Designing a minibinder against a Georgenia STAS domain

This site on a STAS domain-containing protein from Georgenia poses a mixed chemical problem. Aromatic and aliphatic side chains form a greasy patch, bordered by charged and polar groups. A binder must cover the patch while leaving those groups either hydrogen-bonded or open to water.

Target sequence: MMPTGQTARSRHEAGAVALLTTEGAVRLVLSGPIDQLCAADVDAAVGEAVASGLPVEVDTRHVTFMDTAGVAALQSLTAAFPLRATFVTPTDLVRFLLQVTHLDESVEIAPET

Starting minibinder: SFWEEKKEKIEELRERLEEAKEKAKEQGNKSLLNVVEDFERNLERIEKRVEARDEKEAEYIEKRISDLEKYVEEAEKMLEEEEEARNQ

The two are predicted to dock like this:
Amino acid sequence: MMPTGQTARSRHEAGAVALLTTEGAVRLVLSGPIDQLCAADVDAAVGEAVASGLPVEVDTRHVTFMDTAGVAALQSLTAAFPLRATFVTPTDLVRFLLQVTHLDESVEIAPET
Amino acid sequence: SFWEEKKEKIEELRERLEEAKEKAKEQGNKSLLNVVEDFERNLERIEKRVEARDEKEAEYIEKRISDLEKYVEEAEKMLEEEEEARNQ
């Protein structure tokens, strides 16, 4: 899916989100700066993941930044499901960002080895 | 000018990140060291955009610098709190 709002901002490194189906789960793969430029795409992908009715895993290994708009887009998972989304193997950067924006209170984090 | 102001802010943040990196190393805080290094990489990407001086990117660049500065402040706060605890 191509972001519809990229034409005026095509010279930025743009954040992206993809939905993948794994065995028994939906995986949201986030990459780049997860900020206001891609927040609507993240929100749409979250909505699709919720609509699937499957457990949701969030893969953030390629995230380079996340602001409060990106965090707000992810919070809709906990509002729509009784179960929390799981962040799989988050980097130190992602752990820091989840903590300072308080999203860590709303999600599960799979531990790193 | 706007671009000159952003270049000055970028240099300020670079110096703050270098100091934060040294403090994280001294404290043995590998997690925060990794975070500061990621912020340095983010700053480098922003710097390239500022050097291009593309007026269409100005608002986005300003937002990115502002958000990065807020997170640098949070990292500095964590380092200062640990420093104070160790001096008790």

The 88-residue binder lays its second and third helices against target Phe65, Leu93, Phe96, Leu97 and Val100. All structures and binding changes here come from computer prediction, not laboratory measurement. Each variant is built on, and compared with, the best design so far.

1. Ser31Ala, in helix 2, removes a hydroxyl that hydrogen-bonds to target Asp92. The substitution is predicted to improve binding and is carried forward. Alanine rests against the same aspartate. Its preference for helices may outweigh a hydrogen bond that water could also supply.

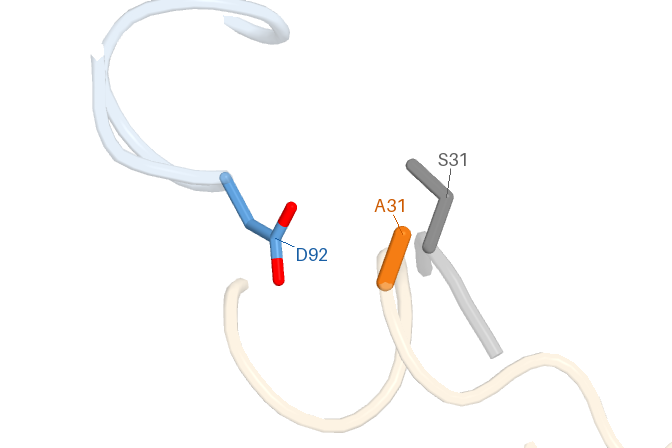
Ser31Ala beside target Asp92, with the old side chain gray, the new one orange and target residues blue. The close-ups each come from a single predicted structure, whose polar contacts are dashed; a bond that most other predictions lack is treated as absent in the text.

2. Phe39His changes a helix 2 ring that lies against target Leu93 and Phe96. Predicted binding is far weaker, and Phe39 stays. The variant has no reliably modelled placement. A polar imidazole probably suits these hydrophobic neighbours poorly.

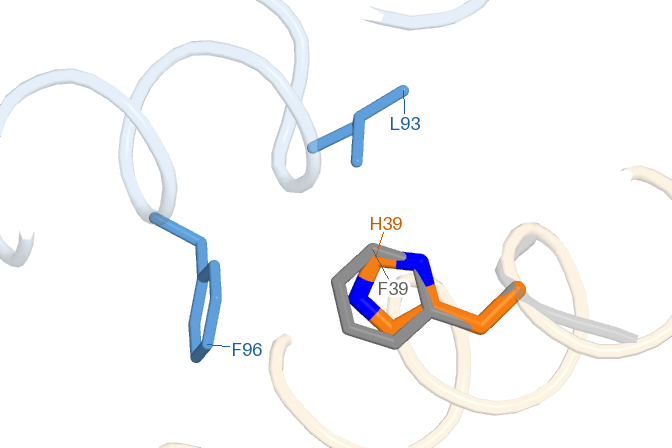
Phe39His overlaid on the earlier design's pose, with target Leu93 and Phe96.

3. Asn42Phe+Tyr71Met alters both contact helices. Binder Asn42 touches target Phe65 and hydrogen-bonds to the target's Thr64 backbone; binder Tyr71 contacts target Phe65, Phe96, Leu97 and Val100 and bonds to the target's Met66 backbone. The pair scores far below the best design so far and is dropped. Both new residues reach target Phe65, but both hydrogen bonds vanish and methionine covers less of the patch. Either substitution could be responsible.

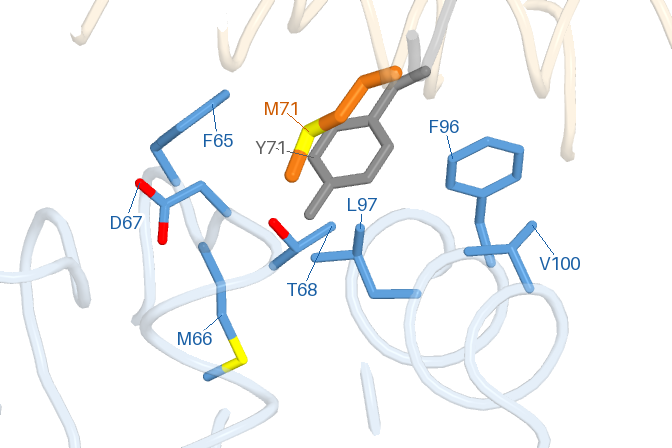
Tyr71Met with target Phe65, Met66, Phe96, Leu97 and Val100.

4. Leu32Ala shortens a helix 2 side chain that touches target Phe96. Predicted binding is essentially unchanged, so Leu32 remains. Alanine makes no lasting contact, while binder Phe39 gains target Phe65 and Leu97, perhaps compensating.

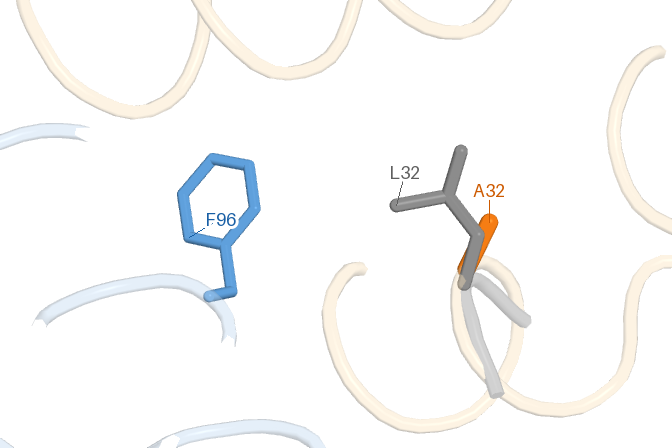
Leu32Ala beside target Phe96.

5. Lys9Arg+Arg64Gln changes a helix 1 lysine with no steady target partner and a helix 3 arginine lying against target Phe65. This is a much poorer predicted binder and is discarded. Without a dependable model of the complex, the cause remains unclear.

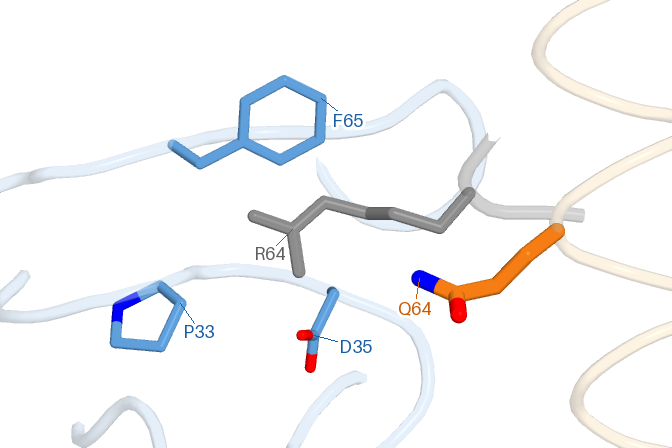
Arg64Gln with target Pro33, Asp35 and Phe65.

6. Val35Ala+Lys56Tyr trims a helix 2 valine touching target Asp92 and Phe96 and replaces an unengaged helix 3 lysine. The pair is predicted to destabilize the complex greatly and is not kept. Binder Ala35 retains only target Phe96, binder Tyr56 finds no partner, and binder Ala31 leaves target Asp92. Looser packing around that aspartate is plausible as a cause, though the substitutions are not separated.

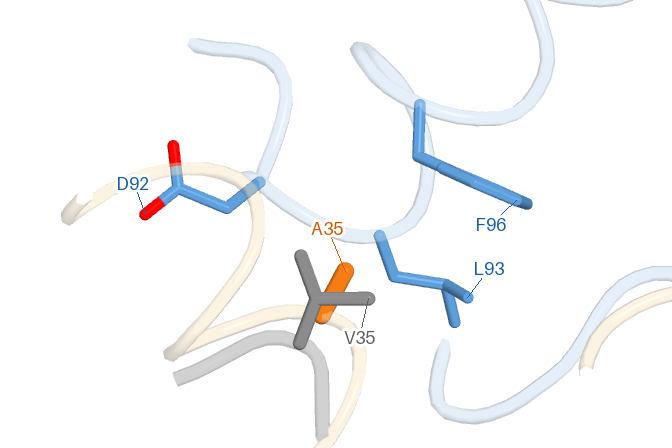
Val35Ala with target Asp92, Leu93 and Phe96.

7. In Asn34Arg+Arg49His+Lys56Met, the helix 2 asparagine originally hydrogen-bonds to target Asp92, the helix 2 arginine grazes target Glu13, and the lysine has no steady contact. Predicted binding is much weaker, and none is retained. No trustworthy bound arrangement emerges. Losing the asparagine's hydrogen bond may matter, but no single substitution can be blamed.

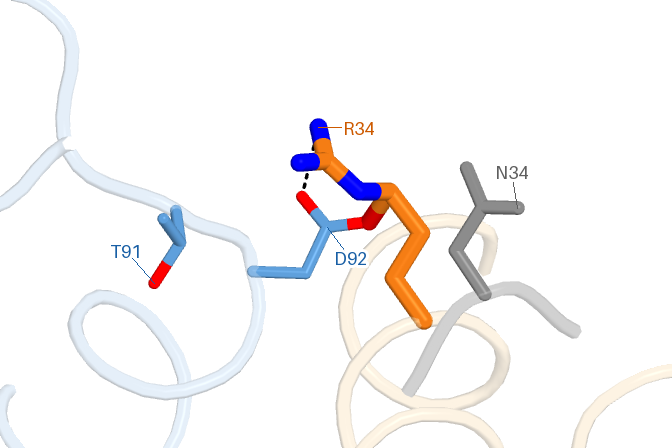
Asn34Arg beside target Thr91 and Asp92.

8. Arg49Leu+Glu57Asp replaces the arginine grazing target Glu13 and shortens a helix 3 glutamate that lacks a steady partner. The variant scores above the best design so far, and both substitutions carry forward. Binder Leu49 nestles against target Arg11 and His12, while binder Asp57 hydrogen-bonds to that histidine and binder Tyr60 also reaches it. Less positive charge near the target arginine and a closer fit could each contribute.

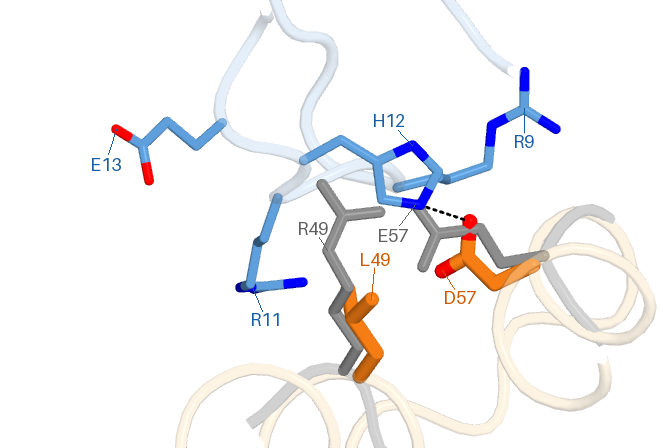
Arg49Leu+Glu57Asp with target Arg9, Arg11, His12 and Glu13.

9. Lys56Glu+Glu74Lys reverses two helix 3 charges, at the unengaged lysine and at a glutamate touching target Val100. The swap is predicted to impair binding severely and is set aside. Its placement is too uncertain for contacts to explain the loss.

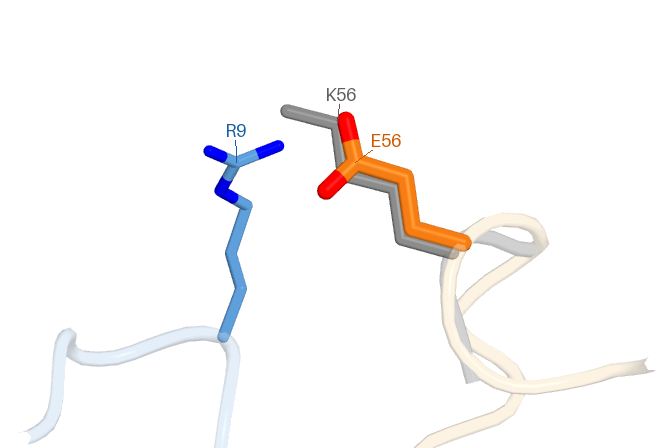
Lys56Glu overlaid on the earlier design's pose, near target Arg9.

10. Lys56Glu+Arg64Gln+Tyr71Trp lies entirely in helix 3. The lysine is unpartnered, the arginine now touches target Phe65 and forms a salt bridge with target Asp35, and the tyrosine covers the hydrophobic patch. Predicted binding is stronger, and all three are adopted. Binder Trp71 keeps the backbone bond to target Met66 and contacts target Phe65, Thr68, Leu97, Val100 and Thr101. Binder Gln64 hydrogen-bonds to target Asp67, binder Glu56 brushes target Arg9, and binder Lys70 gains target Thr68. The broader indole may fill the site better, but its effect is not isolated. Lys56Glu and Arg64Gln both appeared in much poorer variants, so accompanying substitutions evidently matter.

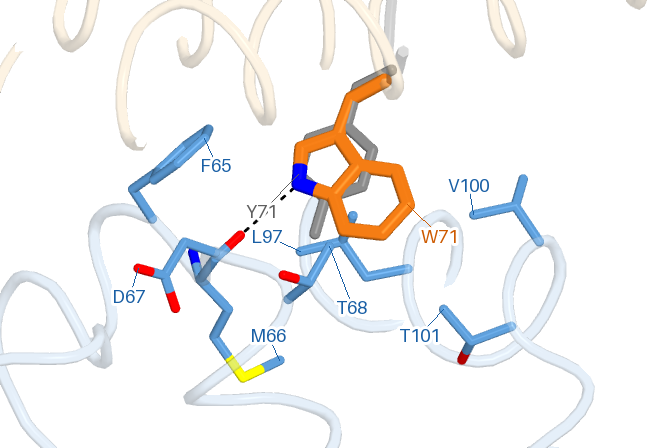
Tyr71Trp with target Phe65, Met66, Thr68, Leu97, Val100 and Thr101.

11. Leu49Phe puts a ring where the helix 2 leucine meets target Arg11 and His12. It scores about level with the best design so far, and leucine stays. Phenylalanine touches only the histidine, which binder Tyr60 loses, while binder Arg45 gains a salt bridge to target Asp35. These shifts may cancel.

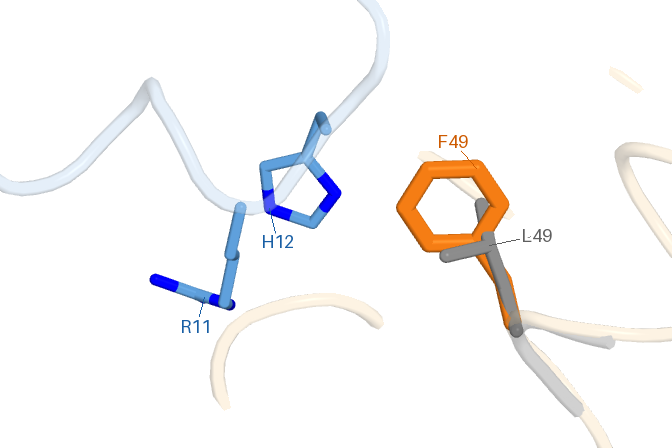
Leu49Phe beside target Arg11 and His12.

12. Phe39Leu+Asp57Asn replaces the ring contacting target Phe65, Leu93 and Phe96, and neutralizes the aspartate that pairs with target Arg11 and hydrogen-bonds to target His12. Predicted binding hardly moves, and neither is adopted. Leucine retains only target Phe65, and asparagine just skims target His12. The lost interactions appear dispensable here, unless opposing effects offset each other.

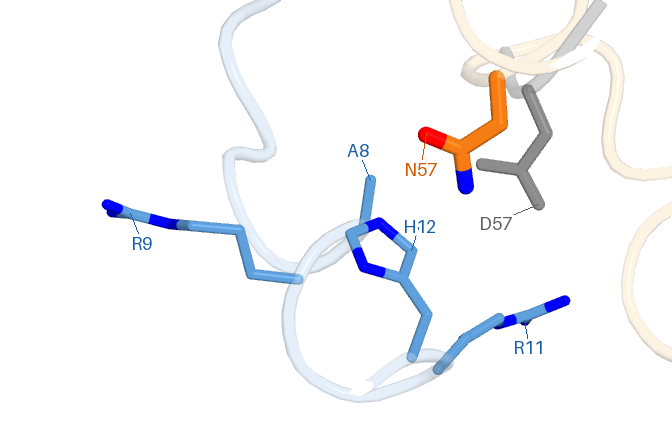
Asp57Asn with target Ala8, Arg9, Arg11 and His12.

13. Ala31Ser+Glu74Gln restores serine where alanine meets target Asp92 and removes the charge of the glutamate beside target Val100. The result is a far poorer predicted binder and is rejected. No convincing complex is modelled. Serine was less favorable before, but both variants altering binder Glu74 fall sharply, hinting that its charge matters. A contact with valine does not explain why.

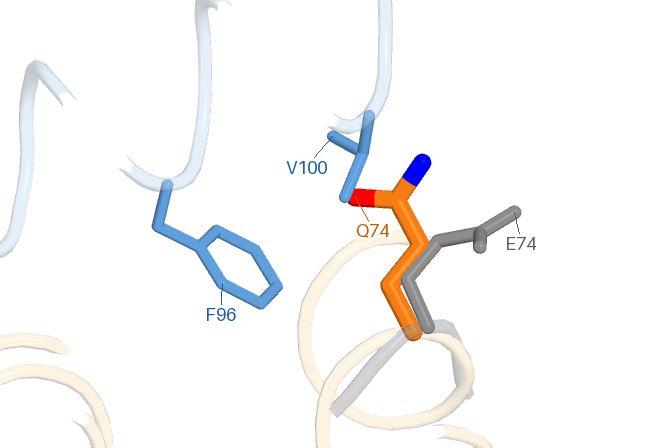
Glu74Gln overlaid on the earlier design's pose, with target Phe96 and Val100.

14. Phe39Leu alone removes the helix 2 ring from target Phe65, Leu93 and Phe96. Predicted binding is about the same, and phenylalanine is retained. Leucine again touches only target Phe65. Set beside the histidine variant, this suggests that hydrophobicity matters more here than aromaticity.

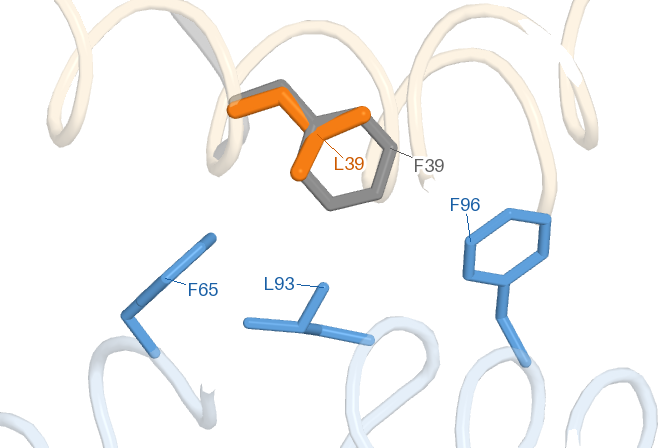
Phe39Leu with target Phe65, Leu93 and Phe96.

15. Ala31Ser+Gln64Ser+Trp71Tyr changes the alanine against target Asp92, the glutamine bonded to target Asp67 and the tryptophan on the patch. The combination is predicted to destabilize the complex and is dropped. Binder Ser31 regains its hydrogen bond, but binder Ser64 has no steady partner and binder Tyr71 misses target Thr68 and Thr101. Several contacts with target Arg11 and His12 also disappear. Shorter reach from helix 3 may contribute, although Ala31Ser alone might account for the decline.

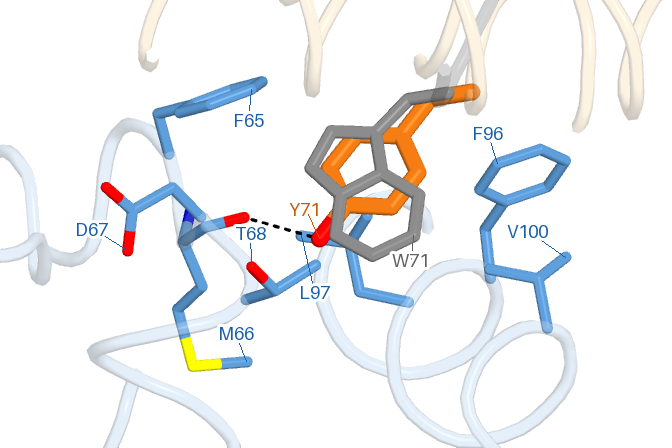
Trp71Tyr with target Phe65, Met66, Thr68, Leu97 and Val100.

16. Lys70Ala truncates a helix 3 lysine resting on target Thr68. Predicted binding is weaker, so lysine stays. Alanine loses that contact, and binder Tyr60 parts from target His12. The lysine's long chain probably supplies useful packing, and its charge may ease repulsion between binder Asp67 and target Asp67.

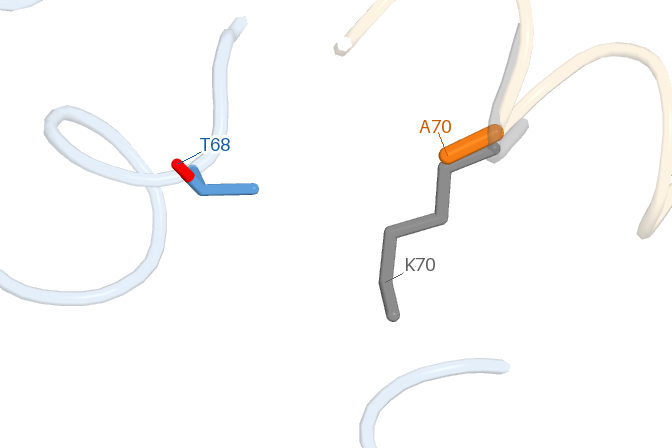
Lys70Ala beside target Thr68.

The best design overall is variant 10, a far better predicted binder than the start, with a confidently modelled interface. It carries Ser31Ala+Arg49Leu+Lys56Glu+Glu57Asp+Arg64Gln+Tyr71Trp.

Final sequence: SFWEEKKEKIEELRERLEEAKEKAKEQGNKALLNVVEDFERNLERIEKLVEARDEEDAEYIEKQISDLEKWVEEAEKMLEEEEEARNQ

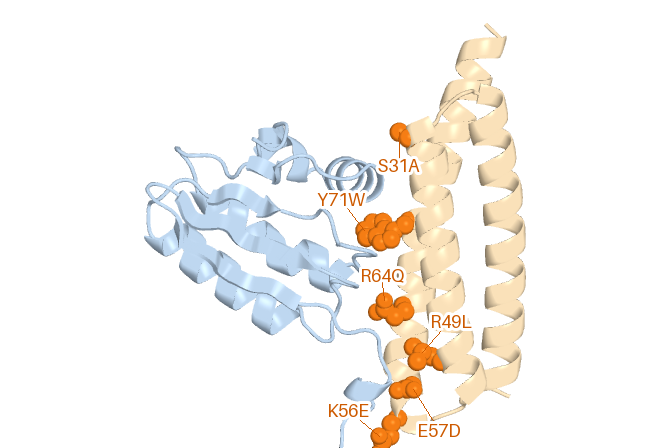
The final complex, with the target pale blue, the binder pale orange and side chains that differ from the start as orange spheres.

At the centre of this site, the predictions favor hydrophobic cover. Binder position 39 suits phenylalanine or leucine. Position 71 appears to suit a large aromatic residue that also hydrogen-bonds to the target's Met66 backbone, with tryptophan favored in combination with binder Gln64 and Glu56.

Around the rim, single substitutions support alanine over serine at binder position 31, facing target Asp92, and lysine over alanine at 70, facing target Thr68. Binder Leu49 and Asp57 are favored together beside target Arg11 and His12, although phenylalanine at 49 and asparagine at 57 seem tolerated, as does alanine at 32.

The predictions argue most directly against histidine at binder position 39. They also suggest preserving binder Asn34, Val35, Asn42 and Glu74, with less certainty because each was only ever replaced alongside other residues.